User: The target is 5'-nucleotidase from the Bacillus cereus group, possibly just one domain of it.

Target sequence: MHNWKVTGVDTHSSEHKAVVDLVNKGILEIPKTEDGKYTNIASINTKDAITKEEIVALSQKVNINPNQFNHVKTKGEFYKKLNKIIEKM

Starting antibody Fv, numbered sequentially along each chain: VH: QVQLVQSGGEVKKPGASVKVSCKASGYTFTNYDISWVRQAPGQGLEWMGWINPNSGKTNYEQKFQGRVTMTTDTSTGTAYMELRSLTSDDTAVYYCARGIPPLFFVRASFGMDVWGQGTTVTVSS VL: DIQLTQSPDSLAVSLGERATINCKSSQSLYDSRYRANTLAWYQQKPGQPPKLLIYWAKYQKSGVPDRFSGSGSGTDFTLTISSLQAEDVAVYYCQQNYNYPYTFGGGTKVDIK

Folding the sequences together gives this model.
Amino acid sequence: MHNWKVTGVDTHSSEHKAVVDLVNKGILEIPKTEDGKYTNIASINTKDAITKEEIVALSQKVNINPNQFNHVKTKGEFYKKLNKIIEKM
Amino acid sequence: QVQLVQSGGEVKKPGASVKVSCKASGYTFTNYDISWVRQAPGQGLEWMGWINPNSGKTNYEQKFQGRVTMTTDTSTGTAYMELRSLTSDDTAVYYCARGIPPLFFVRASFGMDVWGQGTTVTVSS
Amino acid sequence: DIQLTQSPDSLAVSLGERATINCKSSQSLYDSRYRANTLAWYQQKPGQPPKLLIYWAKYQKSGVPDRFSGSGSGTDFTLTISSLQAEDVAVYYCQQNYNYPYTFGGGTKVDIK
Repeated sequence: MHNWKVTGVDTHSSEHKAVVDLVNKGILEIPKTEDGKYTNIASINTKDAITKEEIVALSQKVNINPNQFNHVKTKGEFYKKLNKIIEKM
Repeated sequence: QVQLVQSGGEVKKPGASVKVSCKASGYTFTNYDISWVRQAPGQGLEWMGWINPNSGKTNYEQKFQGRVTMTTDTSTGTAYMELRSLTSDDTAVYYCARGIPPLFFVRASFGMDVWGQGTTVTVSS
Repeated sequence: DIQLTQSPDSLAVSLGERATINCKSSQSLYDSRYRANTLAWYQQKPGQPPKLLIYWAKYQKSGVPDRFSGSGSGTDFTLTISSLQAEDVAVYYCQQNYNYPYTFGGGTKVDIK
């Protein structure tokens, strides 16, 4: 069984926790093979830049205004803020 | 930076096969799907199918089912499209294109943001 | 399969004037998971690969000039070029990303009048 992992931060960091929480909530979806198994270890690097397209897609999925993310620059910043907003909904 | 570079043009006889390569660079290859789109001379765009490089899953347009095979080599970041039993109707420019958003976070397609330069395949007797 | 019908097949527009291109889908493209209509618009200039302009019916791809906008929902969609420039001479395609196969419209050729 292949798994996925978070890179760019410590496993105890709030960004790591936010990514794990969003995956567990089904908001971030990890693709699988047709038989339900991963073929490669997927990784999420929290230092990677976040794109406008990813912000729009996930904001639309959870019905929040994407303009709340105008100043985030990295995936880690985005997922942390997104998870915090969802937790208060 | 993000770029898809395709193999050169080919001239084929009816009944032959062609295999077009598409070398990706500047991004994590396995995080994005690759579509293949062709365009016959003077005609519109025709979606042929797509491959998920992470899972190996493919989806082919029905008219190509049985004649097309799409594969990837993740060690080189290269996608391949093989079209068999060529006829003159297969004369076209063949494009590879990267689908967005990345496969991990969103299960809905926006379309294809980066395209290869195209590979001209000419099928003539 | 979802069919997309573009209209007109071609149009000629004076420089600085508005160009309007329509795309009609044989079924709704609304994805309730994302509250979005999964239609893309592409520009293809002679001798070049297509370029993504608009995704999800109305969102402008980064780097695309502001004169390009998309609108519509369900089955009826529009690409608008608010003030046509010489470099906008091209063929424009819609594409649905709702269900496989991800079909294209037949294209609309835009020329300068």

Expert: All structures and effects here come from a structure prediction model, with no binding measurements behind them.

User: Does light-chain R33K/Y55F loosen the hold on the target?

Expert: No, the predicted hold is firmer, and this mutant becomes the running best. In CDR-L1, R33 only grazes target K61, whereas lysine forms a salt bridge with target E29, despite lying near K61's like charge. Framework Y55 rests on target E53, while phenylalanine covers K52, E53 and V56. Losing the hydroxyl may let the ring settle against this helix, though either substitution could supply the gain.

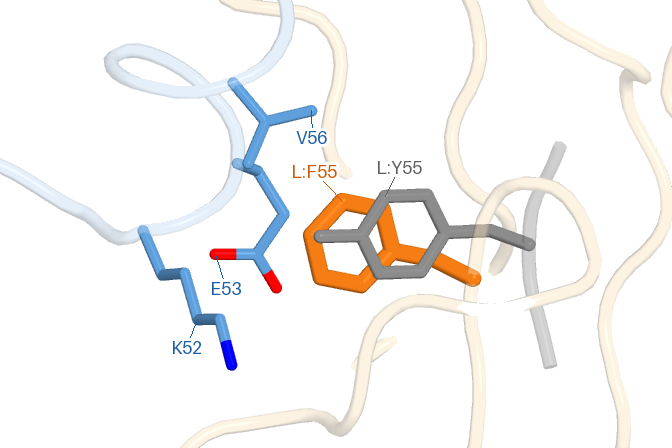
Light-chain Y55F beside target K52, E53 and V56, with the old side chain gray, the new one orange and target residues blue. Only one of the repeated predictions is pictured each time, with dashes for its possible hydrogen bonds; a bond that most other predictions lack is treated as absent in the text.

User: Is my colleague right that heavy-chain P101L/F105G with light-chain A36S binds more poorly than the running best?

Expert: No, it is predicted to bind more strongly and becomes the running best. In CDR-H3, G105 gives up phenylalanine's packing on target W4, L28, I30, S43 and I44 but keeps the backbone hydrogen bond to E29. Neighboring heavy-chain F104 gains target W4 and V23, so glycine may make room for that ring. Heavy-chain N54 also gains a hydrogen bond to target T39. Position 101 has no steady contact either way and S36 just brushes target Q60, but no substitution can be credited alone.

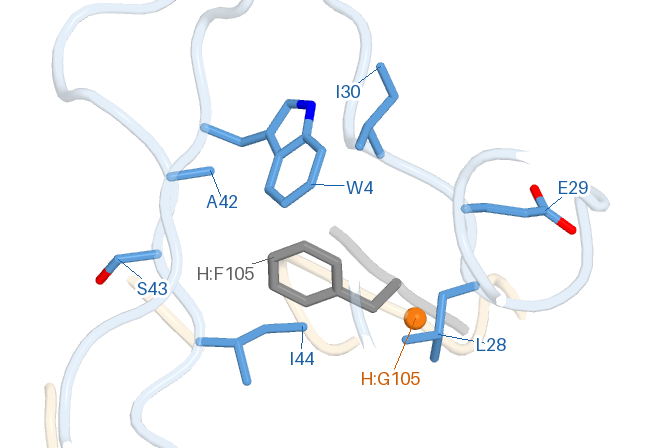
Heavy-chain F105G with target W4, L28, E29, I30, S43 and I44.

User: Tell me if heavy-chain F104Y/G105R compromises binding.

Expert: Yes, predicted binding is compromised, so the running best stays. F104 lies against target W4, V23, I30, A42, S43 and I44, a largely hydrophobic patch. In a shifted pose, tyrosine meets E29 and L58 instead. R105 contacts target K32 and loses the backbone bond to E29. The patch may disfavor a hydroxyl, or arginine may crowd the loop.

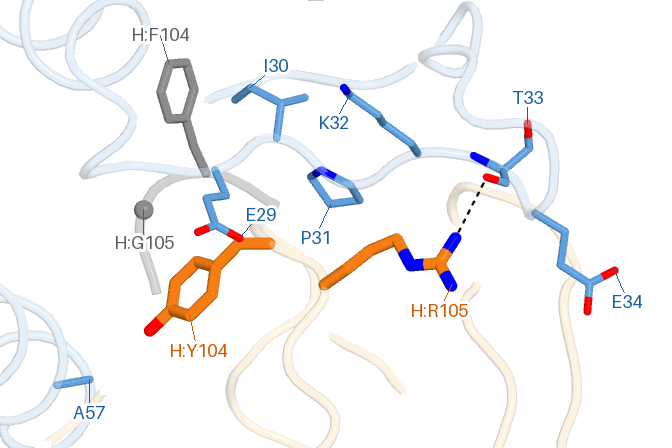
Heavy-chain F104Y/G105R near target E29, I30 and K32, with the old binder laid onto the new pose.

User: Does heavy-chain F104P with light-chain Y34N make the binder stickier?

Expert: No, it is predicted to be far less sticky and is dropped. Proline reaches only target P31, leaving the hydrophobic patch. In CDR-L1, Y34 lies on target A57 and K61, while asparagine merely skims Q60 and K61. Removing two aromatic rings probably leaves too little surface buried.

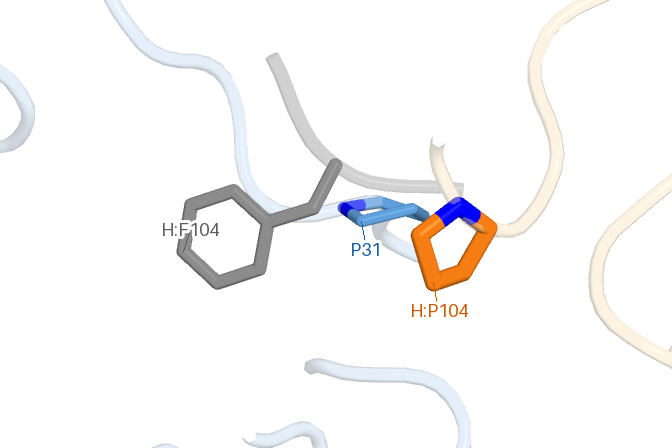
Heavy-chain F104P beside target P31, with the old binder laid onto the new pose.

User: Does light-chain F55H/Y59S weaken the hold?

Expert: Yes, the predicted hold is much weaker, and the running best stands. Histidine trades F55's coverage of target K52, E53 and V56 for a faint touch on E53. In CDR-L2, serine loses Y59's contact with target V56. That valine is a nonpolar spot on the helix, and smaller, more polar side chains seem to cover it poorly.

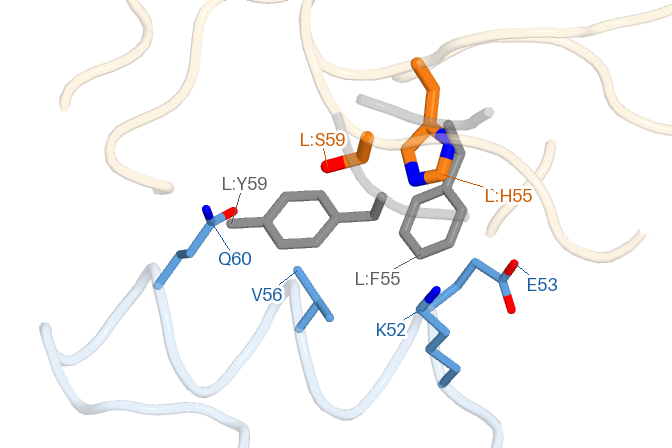
Light-chain F55H/Y59S with target K52, E53, V56 and Q60.

User: My colleague thinks light-chain R35L/F55L binds more poorly than the running best. Is that true?

Expert: Yes, by a wide predicted margin, so it is set aside. R35 in CDR-L1 hydrogen-bonds with target Q60 and contacts N63, and leucine keeps only N63. L55 hardly reaches target E53, and the pose shifts. Leucine lacks both arginine's hydrogen-bonding tip and phenylalanine's broad face, either of which could matter.

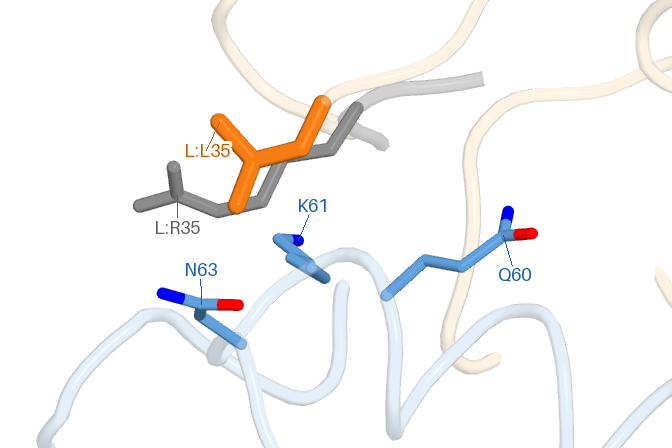
Light-chain R35L with target Q60, K61 and N63.

User: Tell me whether heavy-chain R107K with light-chain K33D/Y59E compromises binding.

Expert: It does, severely in the prediction, and is not kept. In CDR-H3, K107 rests on target E29 as arginine does, and E59 still touches target V56. D33, however, loses the salt bridge to E29. Adding acidic residues opposite a surface bearing E29 and E53 is a plausible cause.

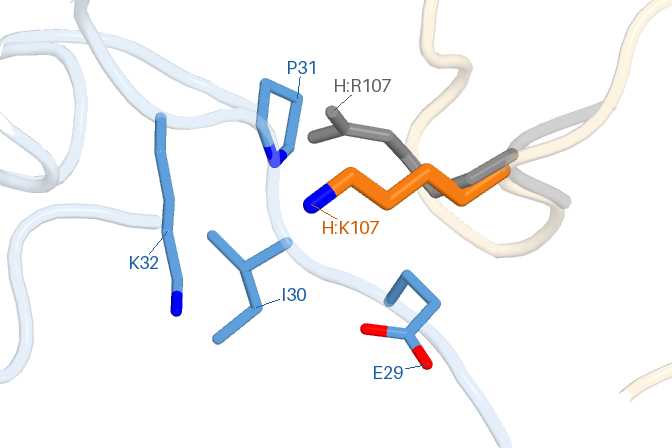
Heavy-chain R107K near target E29, I30, P31 and K32.

User: Is heavy-chain F104A with light-chain S36R stickier?

Expert: No, it is predicted to be much less sticky, and the running best is unchanged. The model cannot place this mutant reliably, so its contacts are unknown. Alanine is probably too small for the patch F104 fills, and arginine adds bulk and charge where serine only brushes target Q60.

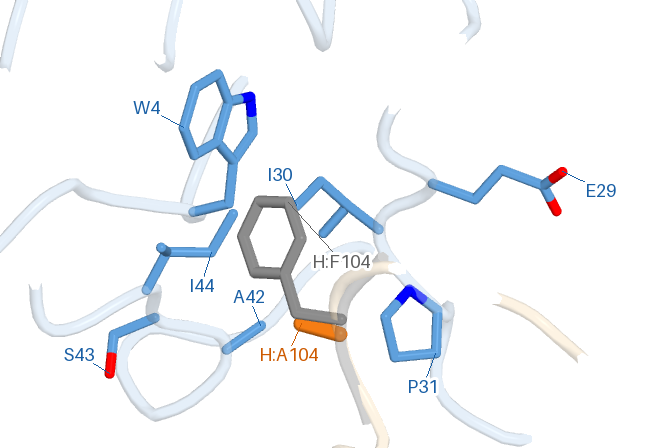
Heavy-chain F104A with target W4, I30, A42, S43 and I44.

User: Does light-chain Y34W/Y59T reduce the hold on the target?

Expert: Yes, the modelled hold drops sharply, so neither is kept. Tryptophan still meets target A57 and K61, and threonine still meets V56. Elsewhere, heavy-chain L101 gains packing on the target helix, while heavy-chain N54 loses target T39 and V106 loses A57. These contacts do not readily explain so large a drop.

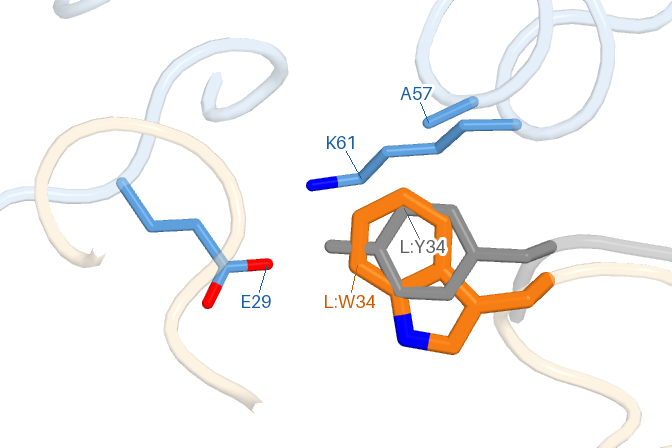
Light-chain Y34W with target E29, A57 and K61.

User: Does heavy-chain L103Y with light-chain F55G bind more poorly, as my colleague suspects?

Expert: Yes, far more poorly in the prediction, and it is discarded. In CDR-H3, L103 grazes target P31 and A42, while tyrosine lies on L28 in a shifted pose. G55 has no steady contact, and heavy-chain F104 loses target W4 and V23. The missing ring at 55 is a likely contributor, though tyrosine may also displace the loop.

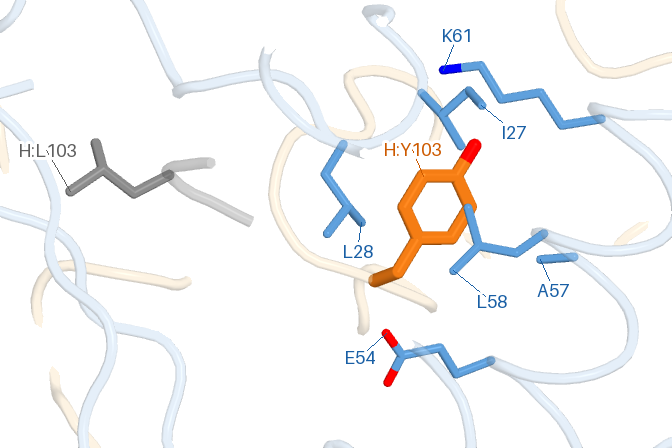
Heavy-chain L103Y near target I27, L28 and L58, with the old binder laid onto the new pose.

User: Tell me if heavy-chain N54L with light-chain Y34H compromises binding.

Expert: No, predicted binding is about the same, and the running best stays. In CDR-H2, N54 hydrogen-bonds to target T39 and N40. Leucine keeps a backbone bond to N40 and lies on P31 and A42. H34 exchanges tyrosine's packing for a backbone bond to target Q60. The pose shifts, and heavy-chain T28 and N31 gain bonds to target D48 and S43, perhaps offsetting the losses.

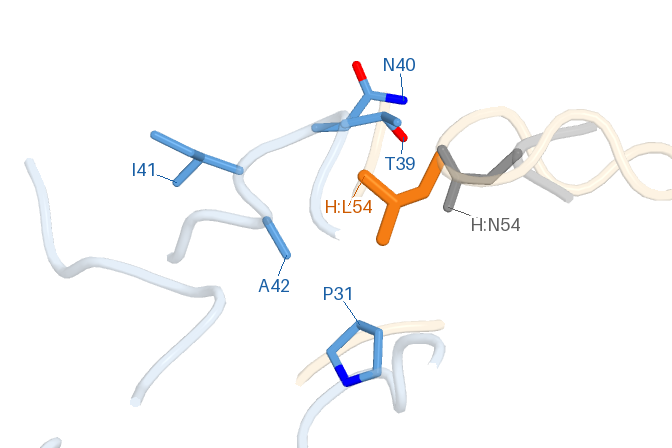
Heavy-chain N54L with target P31, T39, N40 and A42.

User: Does heavy-chain K57L with light-chain S36E/F55Y make it stickier?

Expert: No, it is predicted to be far less sticky and is not carried forward. In CDR-H2, L57 reaches target T33 and E34, where lysine has no steady contact. E36 hydrogen-bonds to target Q60, but light-chain R35 loses part of its grip there. Y55 again covers only target E53. This fits a preference for phenylalanine at 55, without isolating it.

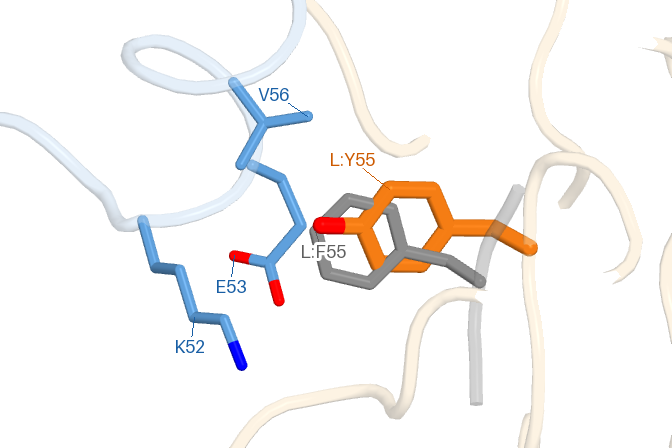
Light-chain F55Y with target K52, E53 and V56.

User: Does heavy-chain R107P with light-chain W56F loosen the hold?

Expert: No, the predicted hold is firmer, making this the running best. Proline keeps arginine's packing on target E29 and may stiffen CDR-H3. In CDR-L2, W56 contacts target A57, while the smaller phenylalanine reaches both V56 and A57. Heavy-chain L101 now lies on target E53, E54 and A57, as heavy-chain F110 lets go of E53 and A57. Similar L101 contacts appear in weaker mutants, so they cannot be the whole explanation.

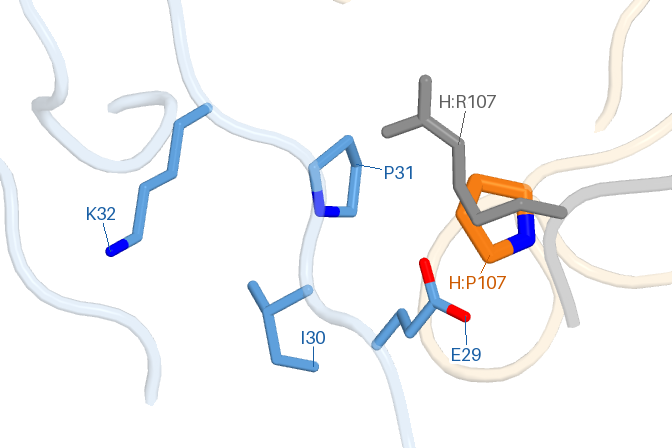
Heavy-chain R107P near target E29, I30, P31 and K32.

User: Is my colleague right that light-chain Y34G/R35K binds more poorly than the running best?

Expert: Yes, predicted binding is weaker, so it is dropped. Glycine loses Y34's packing on target A57 and K61. Lysine keeps R35's charge but not its hydrogen bonds to target Q60, suggesting that charge alone is insufficient. The pose shifts, and heavy-chain L101 leaves target E53 and E54.

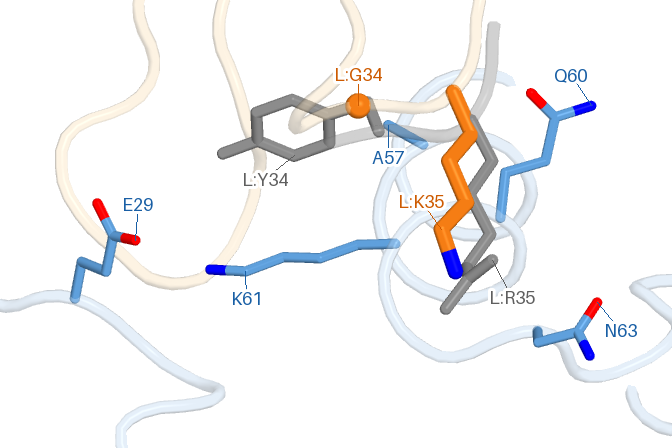
Light-chain Y34G/R35K with target A57, Q60, K61 and N63.

User: Tell me if heavy-chain N31S/G105D compromises binding.

Expert: Yes, predicted binding suffers, and the running best holds. In CDR-H1, serine turns a faint contact with target S43 into a hydrogen bond to its backbone. D105 keeps the backbone bond to target E29, but heavy-chain N54 loses target T39 and V106 loses L58. Aspartate may be unwelcome beside acidic E29, or this position may do best without a side chain.

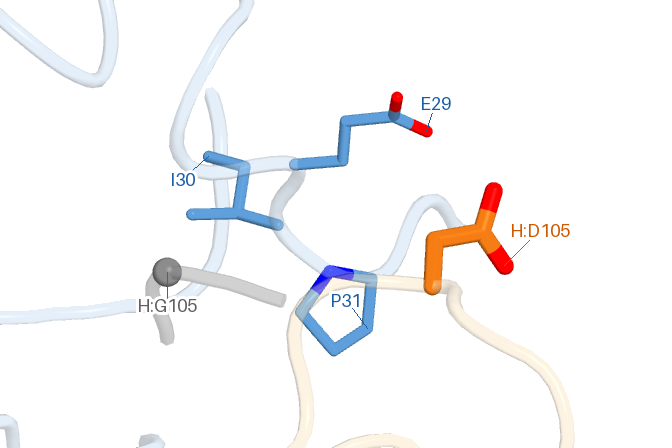
Heavy-chain G105D near target E29, I30 and P31, with the old binder laid onto the new pose.

User: Does light-chain K33Y/Y59L make the binder stickier?

Expert: No, it is predicted to be much less sticky and is not kept. No dependable pose emerges. Tyrosine cannot form K33's salt bridge with target E29, and leucine cannot supply the hydrogen bond Y59 now makes to target Q60, so either loss could contribute.

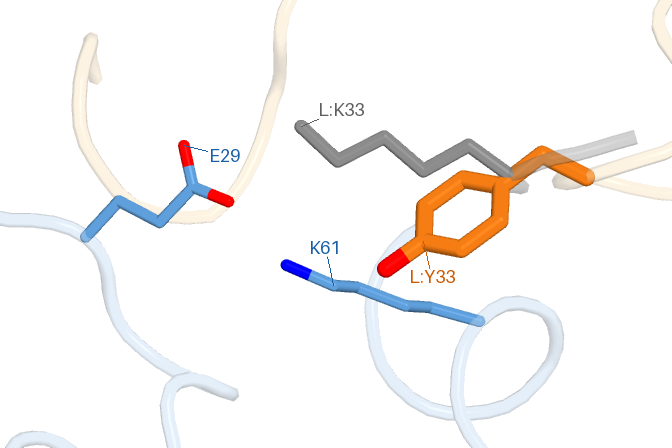
Light-chain K33Y with target E29 and K61.

User: Which design is best overall?

Expert: The one carrying heavy-chain P101L/F105G/R107P and light-chain R33K/A36S/Y55F/W56F. It is predicted to bind far better than the start, with a confidently modelled interface.

Its sequence: VH: QVQLVQSGGEVKKPGASVKVSCKASGYTFTNYDISWVRQAPGQGLEWMGWINPNSGKTNYEQKFQGRVTMTTDTSTGTAYMELRSLTSDDTAVYYCARGILPLFGVPASFGMDVWGQGTTVTVSS VL: DIQLTQSPDSLAVSLGERATINCKSSQSLYDSKYRSNTLAWYQQKPGQPPKLLIFFAKYQKSGVPDRFSGSGSGTDFTLTISSLQAEDVAVYYCQQNYNYPYTFGGGTKVDIK

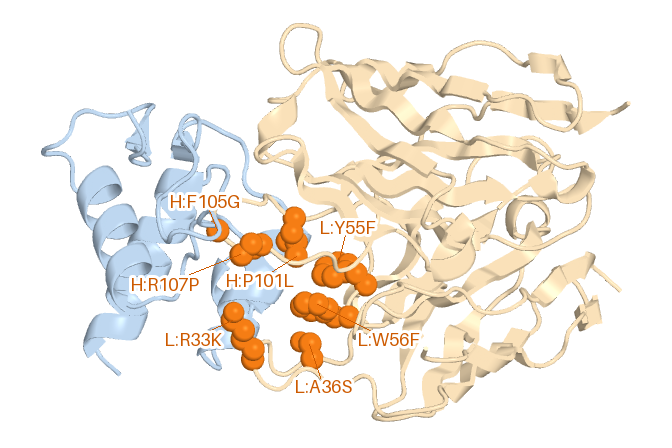
The whole final complex, with the target pale blue, the binder pale orange and side chains that differ from the start as orange spheres.

User: What does this target want from a binder?

Expert: The predictions favor nonpolar cover for the target helix from K52 to K61. That comes from light-chain F55, F56, Y59 and Y34, with heavy-chain L101, P102 and V106. They also favor heavy-chain F104 against target I30, P31 and A42, followed by glycine at 105, whose backbone bonds to target E29, and proline at 107. The favored polar anchors are light-chain K33 for target E29 and light-chain R35, S36 and Y59 for Q60. Heavy-chain N54 bonds to target T39 but appears more replaceable.

The predictions disfavor replacing heavy-chain F104 or light-chain F55, Y59, K33 or R35, putting a charged residue at heavy-chain 105, and adding acidic residues to the light-chain contact loops. Every mutant combines substitutions, so these preferences are inferences from shared outcomes.